# Fitting a small helical binder to a phage tail assembly protein

The surface this binder covers on a Pseudomonas phage tail assembly protein runs along a helix rich in alanine and charged residues, then across a neighbouring patch of loops and strands with exposed hydrophobic side chains. The binder has 67 residues and three helices.

Target sequence: MNTEAQTPKTNPNEFKLLEPIQAHGEPVLSVTLKRPTVRQCREIGQLPYRIEKDESVGLNLDVVVKYIIVCAGIPGSSVEQMDVTDLNTIGWALAGFFMASPKKQAEEAKAAMEAEASAG

Starting binder: SPPFTEEDVELLVKAQTALHQMLLFPEDPELRAQFERIYGRLDRRQRRVFARLAKITEKRVEKILSQ

Co-folded model of the target and the binder:
């Protein structure tokens, strides 16, 4: 899983598929993910991953399929054609839409800690 | 007061993330339970810091929802 910001020279939201899929009657060799809107997230109603009791993170592939439909703009029947390796790779990219940058979150936490220490 | 540590940063970030998820999906009881477990690990001092982060998180979600 890549936790860094997007690469400067390629589209990190574009994914080349191991095998072509059929979407709208045409072969598709890659998909590009757009961030879902809040309405789309609320319609799906779940995160594409689950935090386990031991705080490990696992994908919920049934929900990943729902996010691919709306984020890549392809029919569910097309997503069902995807290799499971592609689903896994794209699923982690989708999970990234719901996580703030680890560095930015740490910076915010440190700033909040400094502000609290100064107030005391 | 002892200085805040990297462990404090990690726990506060986990709490902030759990809050953000819970606010996005308010009908999911598992996300509420997750937040309550993480929030319960915070001591009094950490909770004061978290209150600042929670305001940021709530404003962020409010902005998204006002779309």
């Amino acid at each position: 899983m890549n936790t860094e910001a997007q690469t400067p020279k390629t589209n990190p939201n574009e994914f080349k598929l191991l095998e072509p899929i059929q979407a709208h009657g045409e072969p598709v060799l890659s998909v590009t993910l757009k961030r879902p809107t809040v309405r789309q997230c609320r319609e799906i109603g779940q995160l594409p991953y689950r935090i386990e009791k031991d705080e490990s993170v696992g994908l919920n592939l049934d929900v990943v399929v729902k996010y691919i439909i709306v984020c890549a703009g392809i029919p569910g029947s097309s997503v069902e054609q995807m290799d499971v390796t592609d689903l896994n790779t794209i699923g982690w990219a989708l999970a990234g839409f719901f996580m703030a940058s680890p560095k930015k979150q740490a910076e915010e936490a440190k700033a909040a800690m400094e502000a609290e220490a100064s107030a005391g | 007061s002892p200085p805040f540590t990297e462990e404090d940063v990690e726990l506060l970030v986990k709490a902030q993330t759990a809050l953000h998820q819970m606010l996005l999906f308010p009908e999911d009881p598992e996300l509420r339970a997750q937040f309550e477990r993480i929030y319960g690990r915070l001591d009094r001092r950490q909770r004061r810091v978290f209150a600042r982060l929670a305001k940021i998180t709530e404003k962020r979600v409010e902005k998204i929802l006002s779309q």

Every structure and binding effect here comes from computation, not from measurement. Each variant makes two edits to the binder and is compared with the incumbent, the best design up to that point.

## 1. Binder positions 24 and 60

Is binding preserved with glutamine in place of both Leu24 and Arg60? No, it is predicted to fall. Leu24's backbone hydrogen-bonds to target Arg42, and Arg60 forms a salt bridge with target Glu108, which neutral glutamine cannot do. The variant has no reliable modelled placement, so its contacts are unknown.

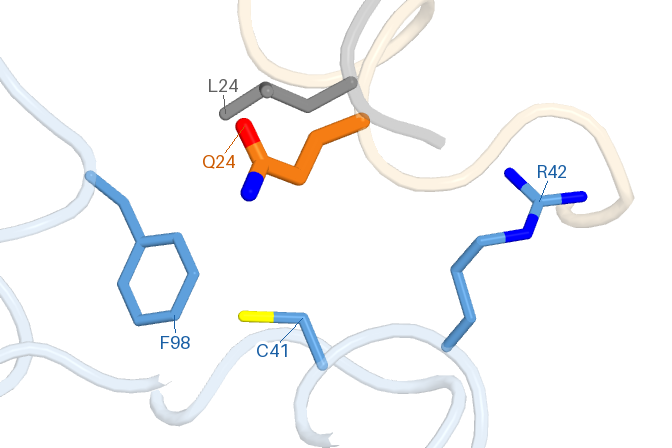
Glutamine in place of Leu24 near target Cys41, Arg42 and Phe98, with the old side chain gray, the new one orange and target residues blue. In every panel, a dashed line is a polar contact in that particular model; only those that persist from model to model count as bonds in the text.

## 2. Binder positions 13 and 65

Does glutamate in place of Val13, with tyrosine in place of Leu65, bind more tightly than the incumbent? No, less tightly, by prediction. Val13 rests against target Gln105 and Leu65 against target Val38. Added charge or bulk may fit poorly there, but the modelled complex is too uncertain to tell.

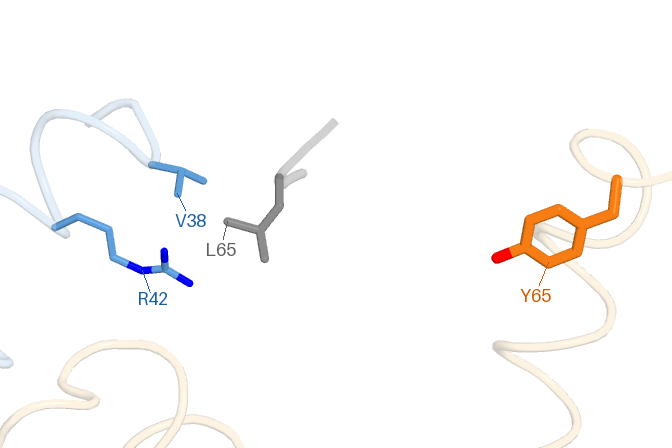
Tyrosine in place of Leu65, overlaid on the earlier design's pose beside target Val38 and Arg42.

## 3. Binder positions 21 and 25

With alanine in place of Gln21 and methionine in place of Phe25, is the target held more tightly? Yes, predicted binding is far tighter, and this becomes the incumbent. Alanine gives up a hydrogen bond to target Tyr49, while methionine keeps the ring's contacts with target Gly45, Gln46 and Leu47.

Elsewhere, binder His20 reaches target Met99, binder Gln34 bonds to the backbone of target Ile51, and binder Ile38 meets target Glu55. Slimmer side chains may let these neighbours settle closer, though neither edit can be credited alone.

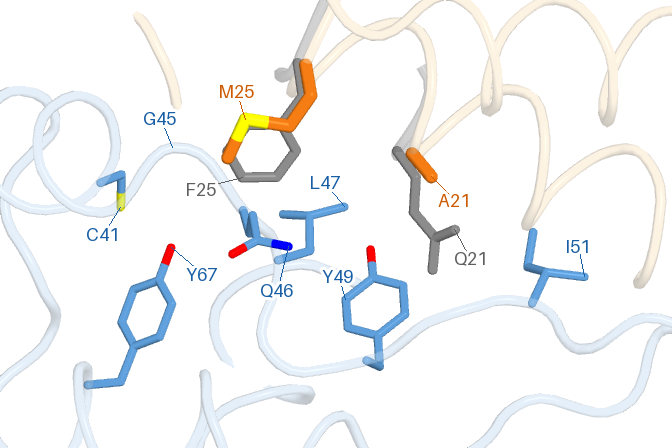
Alanine in place of Gln21 and methionine in place of Phe25, with target Cys41, Gly45, Leu47 and Tyr49.

## 4. Binder positions 20 and 31

If built, would a variant with asparagine in place of His20 and tyrosine in place of Leu31 beat the incumbent? Most likely, yes, by a wide predicted margin, and both edits are carried forward. Asparagine keeps histidine's hydrogen bond to the backbone of target Phe98 and adds one to target Tyr49. Where Leu31 has no lasting contact, tyrosine lies against target Leu47 and bonds to its backbone. Binder Gln67 also gains a bond to target Arg35. Both new side chains plausibly help by satisfying polar groups around a hydrophobic patch.

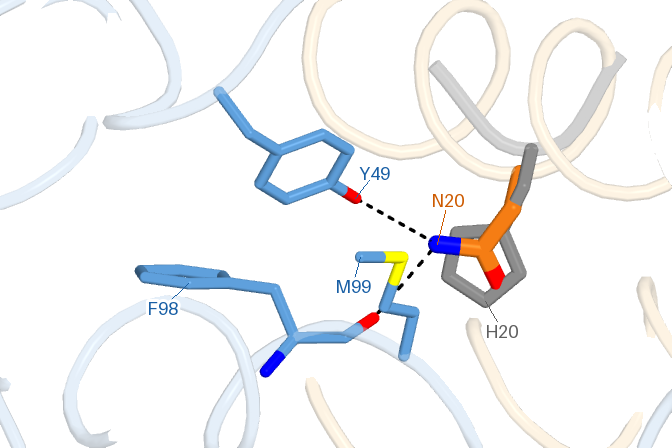
Asparagine in place of His20, with target Tyr49, Phe98 and Met99.

## 5. Binder positions 5 and 9

Would binding suffer with isoleucine in place of Thr5 and asparagine in place of Val9? Yes, badly, in the prediction. Position 5 stays out of the interface. Val9 nestles among target Ala106, Lys110 and Met113, whereas asparagine keeps only Ala106 of these and bonds to the target's backbone. The binder shifts, breaking its Glu6 salt bridge to target Lys110. New hydrogen bonds apparently do not replace the nonpolar fit.

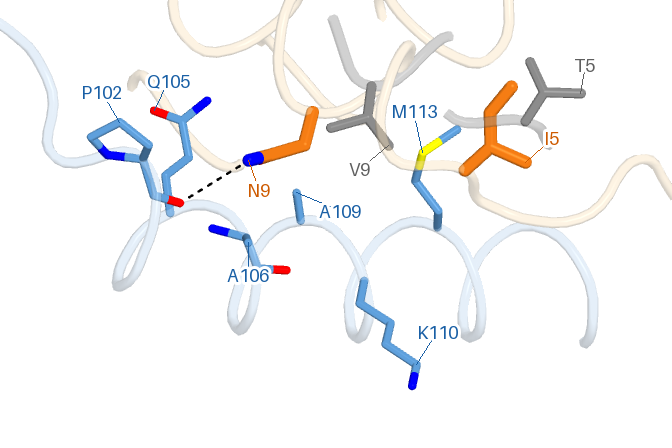
Asparagine in place of Val9 and isoleucine in place of Thr5, with target Pro102, Ala106, Lys110 and Met113.

## 6. Binder positions 9 and 24

Is binding preserved with methionine in place of Val9 and lysine in place of Leu24? No, it is predicted to drop sharply. Of valine's partners, methionine retains only target Met113, while lysine abandons leucine's hydrophobic seat on target Leu47 and Phe98. The binder again shifts. Position 9 may need compactness as well as a nonpolar surface, though lysine could explain the loss.

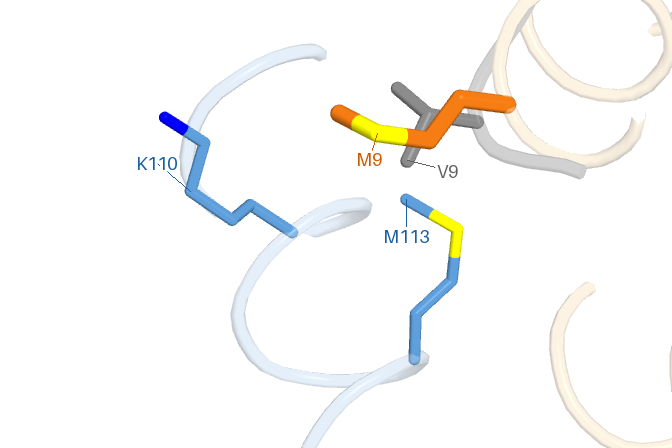
Methionine in place of Val9 near target Lys110 and Met113, with the old binder overlaid on the new pose.

## 7. Binder positions 24 and 34

Does methionine in place of Leu24, with glutamate in place of Gln34, tighten binding? No, computed binding is looser. Methionine still covers target Leu47 and Phe98 but lacks the backbone bond to target Arg42. Glutamate stays beside target Ile51 yet loses the bond to its backbone, probably because a carboxylate has no hydrogen to donate.

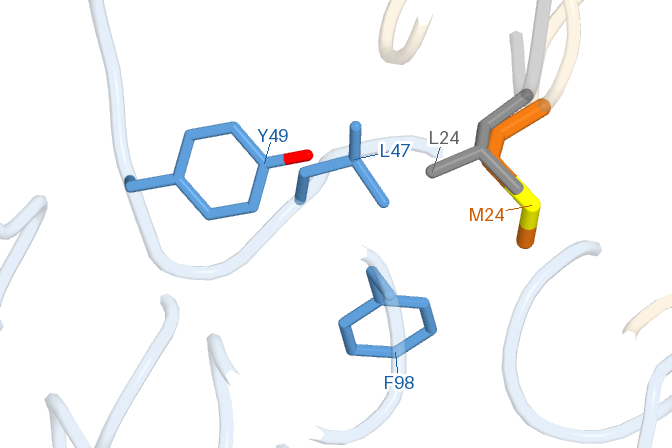
Methionine in place of Leu24, with target Leu47, Tyr49 and Phe98.

## 8. Binder positions 53 and 60

With isoleucine in place of Leu53 and glutamate in place of Arg60, is the target held more tightly? No, predicted binding is much weaker. Isoleucine keeps target Glu108 and Ala109 but misses Ala112. Glutamate forfeits the salt bridge to target Glu108, which may now repel it, and the binder moves out of its former position.

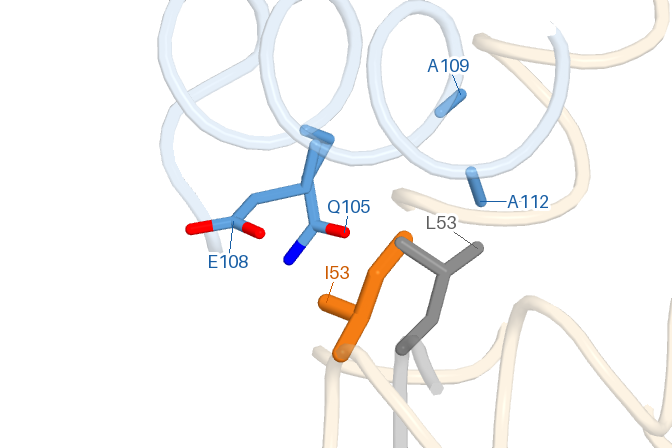
Isoleucine in place of Leu53, with target Gln105, Glu108, Ala109 and Ala112.

## 9. Binder positions 41 and 60

Would asparagine in place of Arg41, with threonine in place of Arg60, beat the incumbent? Probably not; it is expected to fall short. The arginines pair with target Glu55 and Glu108 respectively, and the short, neutral replacements keep neither salt bridge. Removing Arg60 also removes its closeness to positively charged target Lys104, but that seems insufficient compensation.

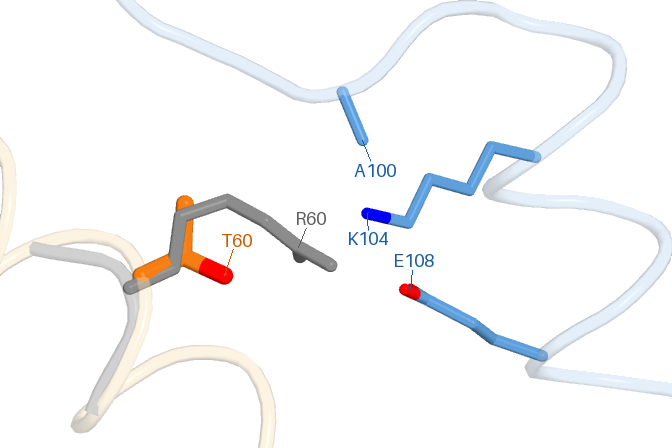
Threonine in place of Arg60, with target Ala100, Lys104 and Glu108.

## 10. Binder positions 25 and 52

Would binding suffer with lysine in place of Met25 and glycine in place of Arg52? Yes, severely, by prediction, and no dependable arrangement emerges. Met25 fits against target Cys41 and the Gly45–Leu47 loop, where a charge may be unwelcome. Arg52 lies along the target helix and pairs with its Glu116; glycine offers no side chain and tends to loosen helices.

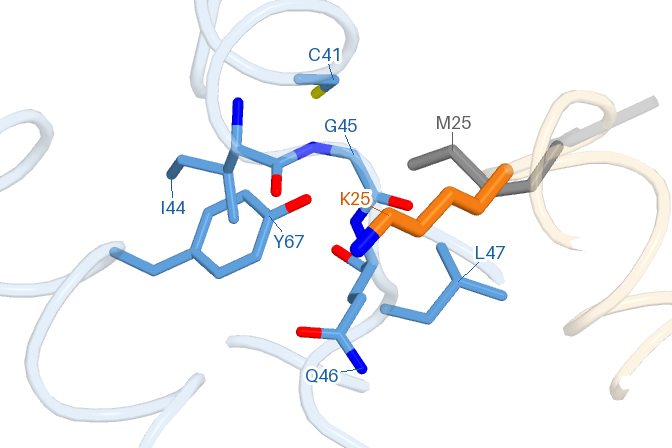
Lysine in place of Met25, overlaid on the earlier design's pose near target Cys41, Gly45, Gln46 and Leu47.

## 11. Binder positions 18 and 24

Is binding preserved with arginine in place of Ala18 and alanine in place of Leu24? No, the predicted loss is large. Arginine gains contact with target Ile51 and Glu55, including a backbone hydrogen bond. Alanine, however, only grazes target Leu47 and leaves Phe98. The lost hydrophobic cover likely outweighs the gain.

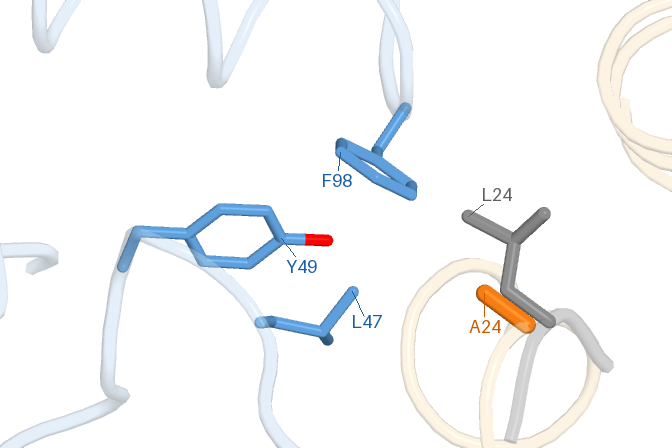
Alanine in place of Leu24, with target Leu47, Tyr49 and Phe98.

## 12. Binder positions 24 and 60

Does arginine in place of Leu24, with alanine in place of Arg60, bind more tightly? No, far less tightly, in a prediction that cannot place the binder with confidence. The edits put a charge where leucine meets target Leu47 and Phe98, and remove the partner of target Glu108. Either could be responsible.

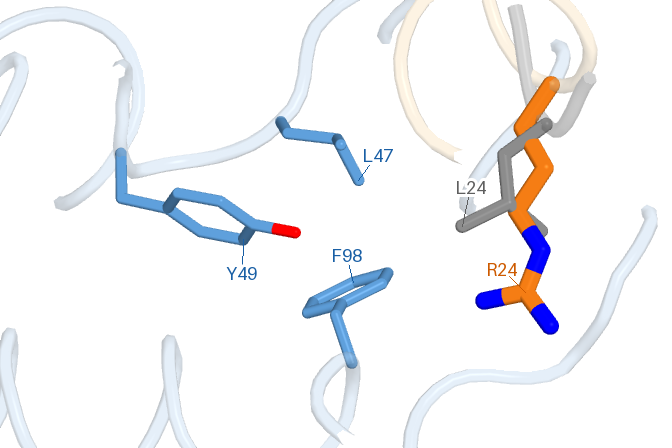
Arginine in place of Leu24, with target Leu47, Tyr49 and Phe98.

## 13. Binder positions 19 and 29

With phenylalanine in place of Leu19 and glutamate in place of Pro29, is the target held more tightly? Yes, predicted binding improves, and this is the new incumbent. Neither position keeps contact with the target, before or after. Binder Val13 gains target Ala106, while binder Leu24 loses its backbone bond to target Arg42. The contacts do not explain the improvement, which may arise within the binder's own fold.

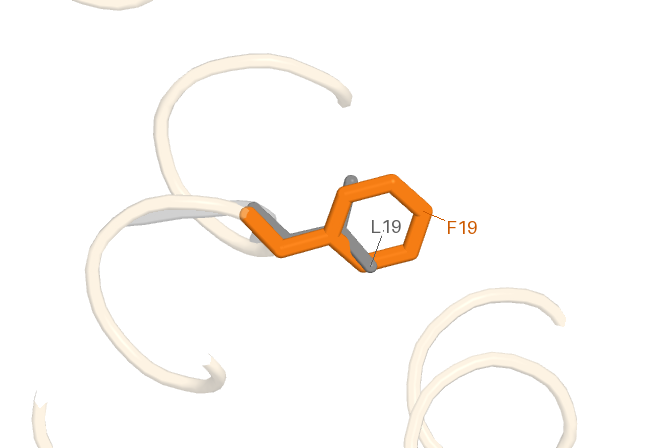
Phenylalanine in place of Leu19, with no target residue near enough to draw.

## 14. Binder positions 25 and 31

Would phenylalanine in place of Met25, with leucine in place of Tyr31, beat the incumbent? Probably not; it is predicted to fall far short. Both edits restore starting residues. Phenylalanine keeps the target's Gly45–Leu47 loop but misses its Cys41, and leucine loses both of tyrosine's interactions with target Leu47. This supports Met25 and Tyr31 as a pair without separating their contributions.

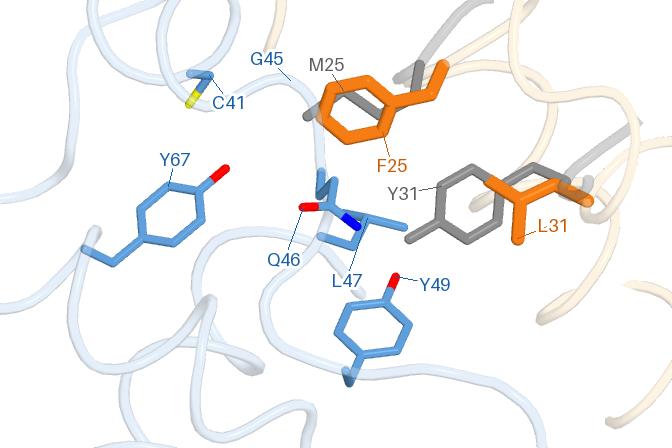
Phenylalanine in place of Met25 and leucine in place of Tyr31, with target Cys41, Gly45, Leu47 and Tyr49.

## 15. Binder positions 8 and 65

Would binding suffer with asparagine in place of Asp8 and tyrosine in place of Leu65? Yes, it is predicted to weaken. Position 8 only brushes target Met113 either way. Tyrosine meets target Val38 more fully than leucine does, while binder Val13 loses target Ala106. These small changes leave the decline largely unexplained.

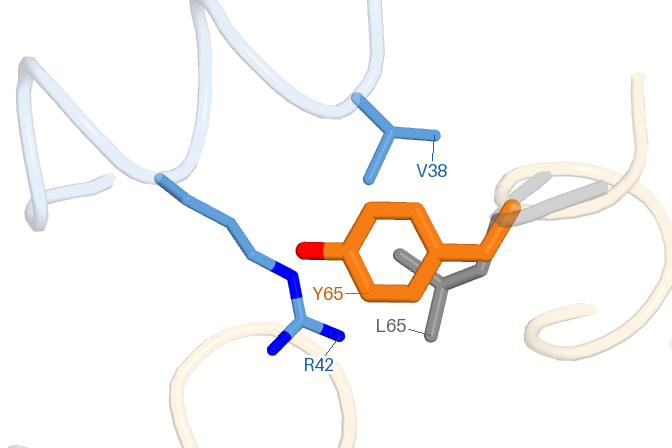
Tyrosine in place of Leu65, with target Val38 and Arg42.

## 16. Binder positions 25 and 60

Is binding preserved with alanine in place of Met25 and glutamate in place of Arg60? No, computed binding is greatly reduced. Alanine reaches only target Leu47, and glutamate finds no steady partner. Binder Gln16 and Asn20 also lose their hydrogen bonds to target Glu108 and Phe98, suggesting that the damage spreads beyond the edited sites.

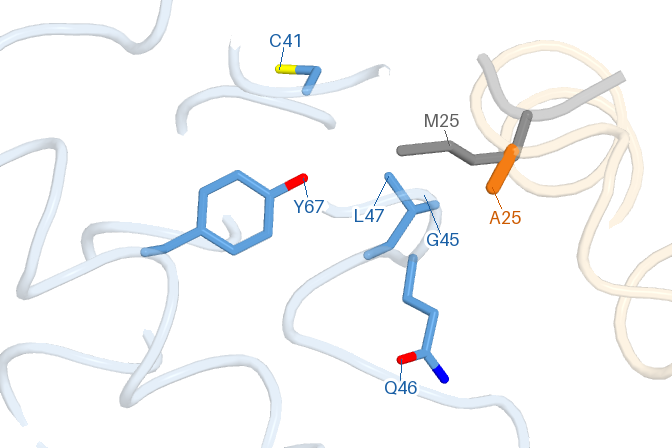
Alanine in place of Met25, with target Cys41, Gly45, Gln46, Leu47 and Tyr67.

## 17. Binder positions 38 and 60

Does methionine in place of Ile38, with valine in place of Arg60, bind more tightly? No, much less tightly, by prediction, and the binder's placement is uncertain. Ile38 rests against target Glu55, but methionine's effect there cannot be read. Valine cannot form a salt bridge with target Glu108, a lack shared by every replacement tried for Arg60.

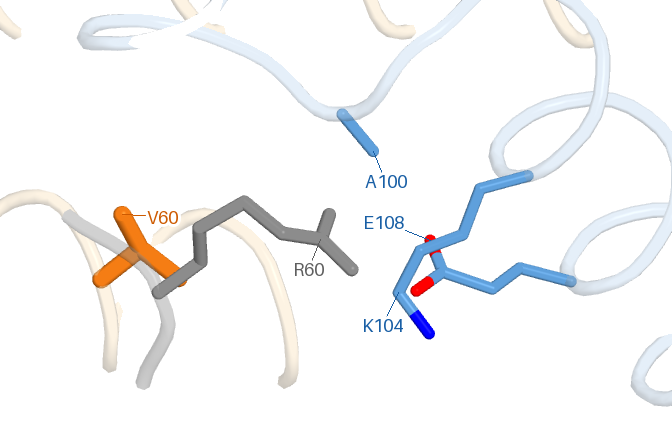
Valine in place of Arg60, with target Ala100, Lys104 and Glu108.

## 18. Binder positions 16 and 25

With alanine in place of Gln16 and aspartate in place of Met25, is the target held more tightly? No, predicted binding is weaker. Alanine drops the hydrogen bond to target Glu108. Aspartate merely skims target Gly45, and seems too short and polar to fill methionine's space.

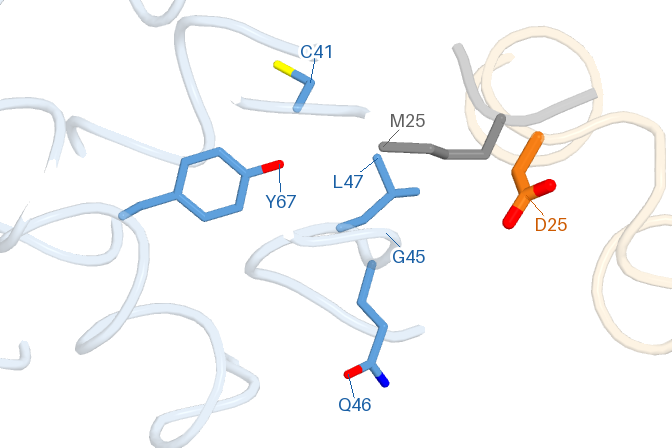
Aspartate in place of Met25, with target Cys41, Gly45, Gln46, Leu47 and Tyr67.

## The best design and what the target wants

Variant 13 is the best overall, with a confidently modelled interface and far better predicted binding than the start. It carries Phe19, Asn20, Ala21, Met25, Glu29 and Tyr31.

Final binder: SPPFTEEDVELLVKAQTAFNAMLLMPEDEEYRAQFERIYGRLDRRQRRVFARLAKITEKRVEKILSQ

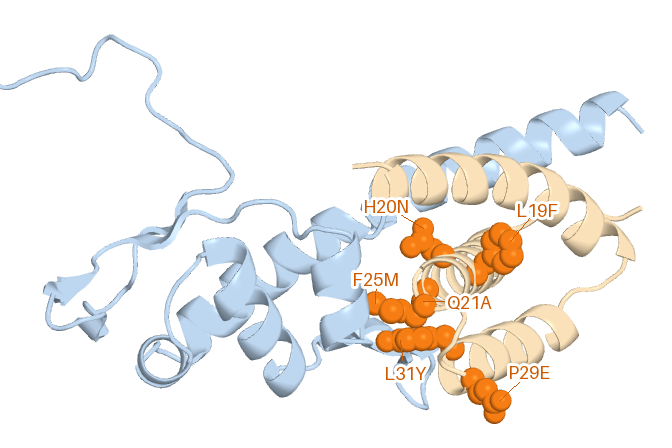
The whole final complex, with the target pale blue, the binder pale orange and side chains that differ from the start as orange spheres.

Because edits come in pairs, preferences at single positions are inferences. Around target Leu47 and Phe98, the predictions favor nonpolar binder side chains of moderate size, Leu24 and Met25, beside a small Ala21. They favor hydrogen bonds to the target's backbone from binder Asn20, Tyr31 and Gln34.

Along the target helix, they favor close nonpolar contact from binder Val9, Val13 and Leu53. They also favor complementary charges, with binder Arg41, Arg60 and Arg52 facing target Glu55, Glu108 and Glu116 respectively.

The predictions argue against charged or very small residues at binder positions 24 and 25, a polar or long side chain at 9, and any of the tried replacements for Arg60. An added contact is not favored when it comes at the cost of these established ones.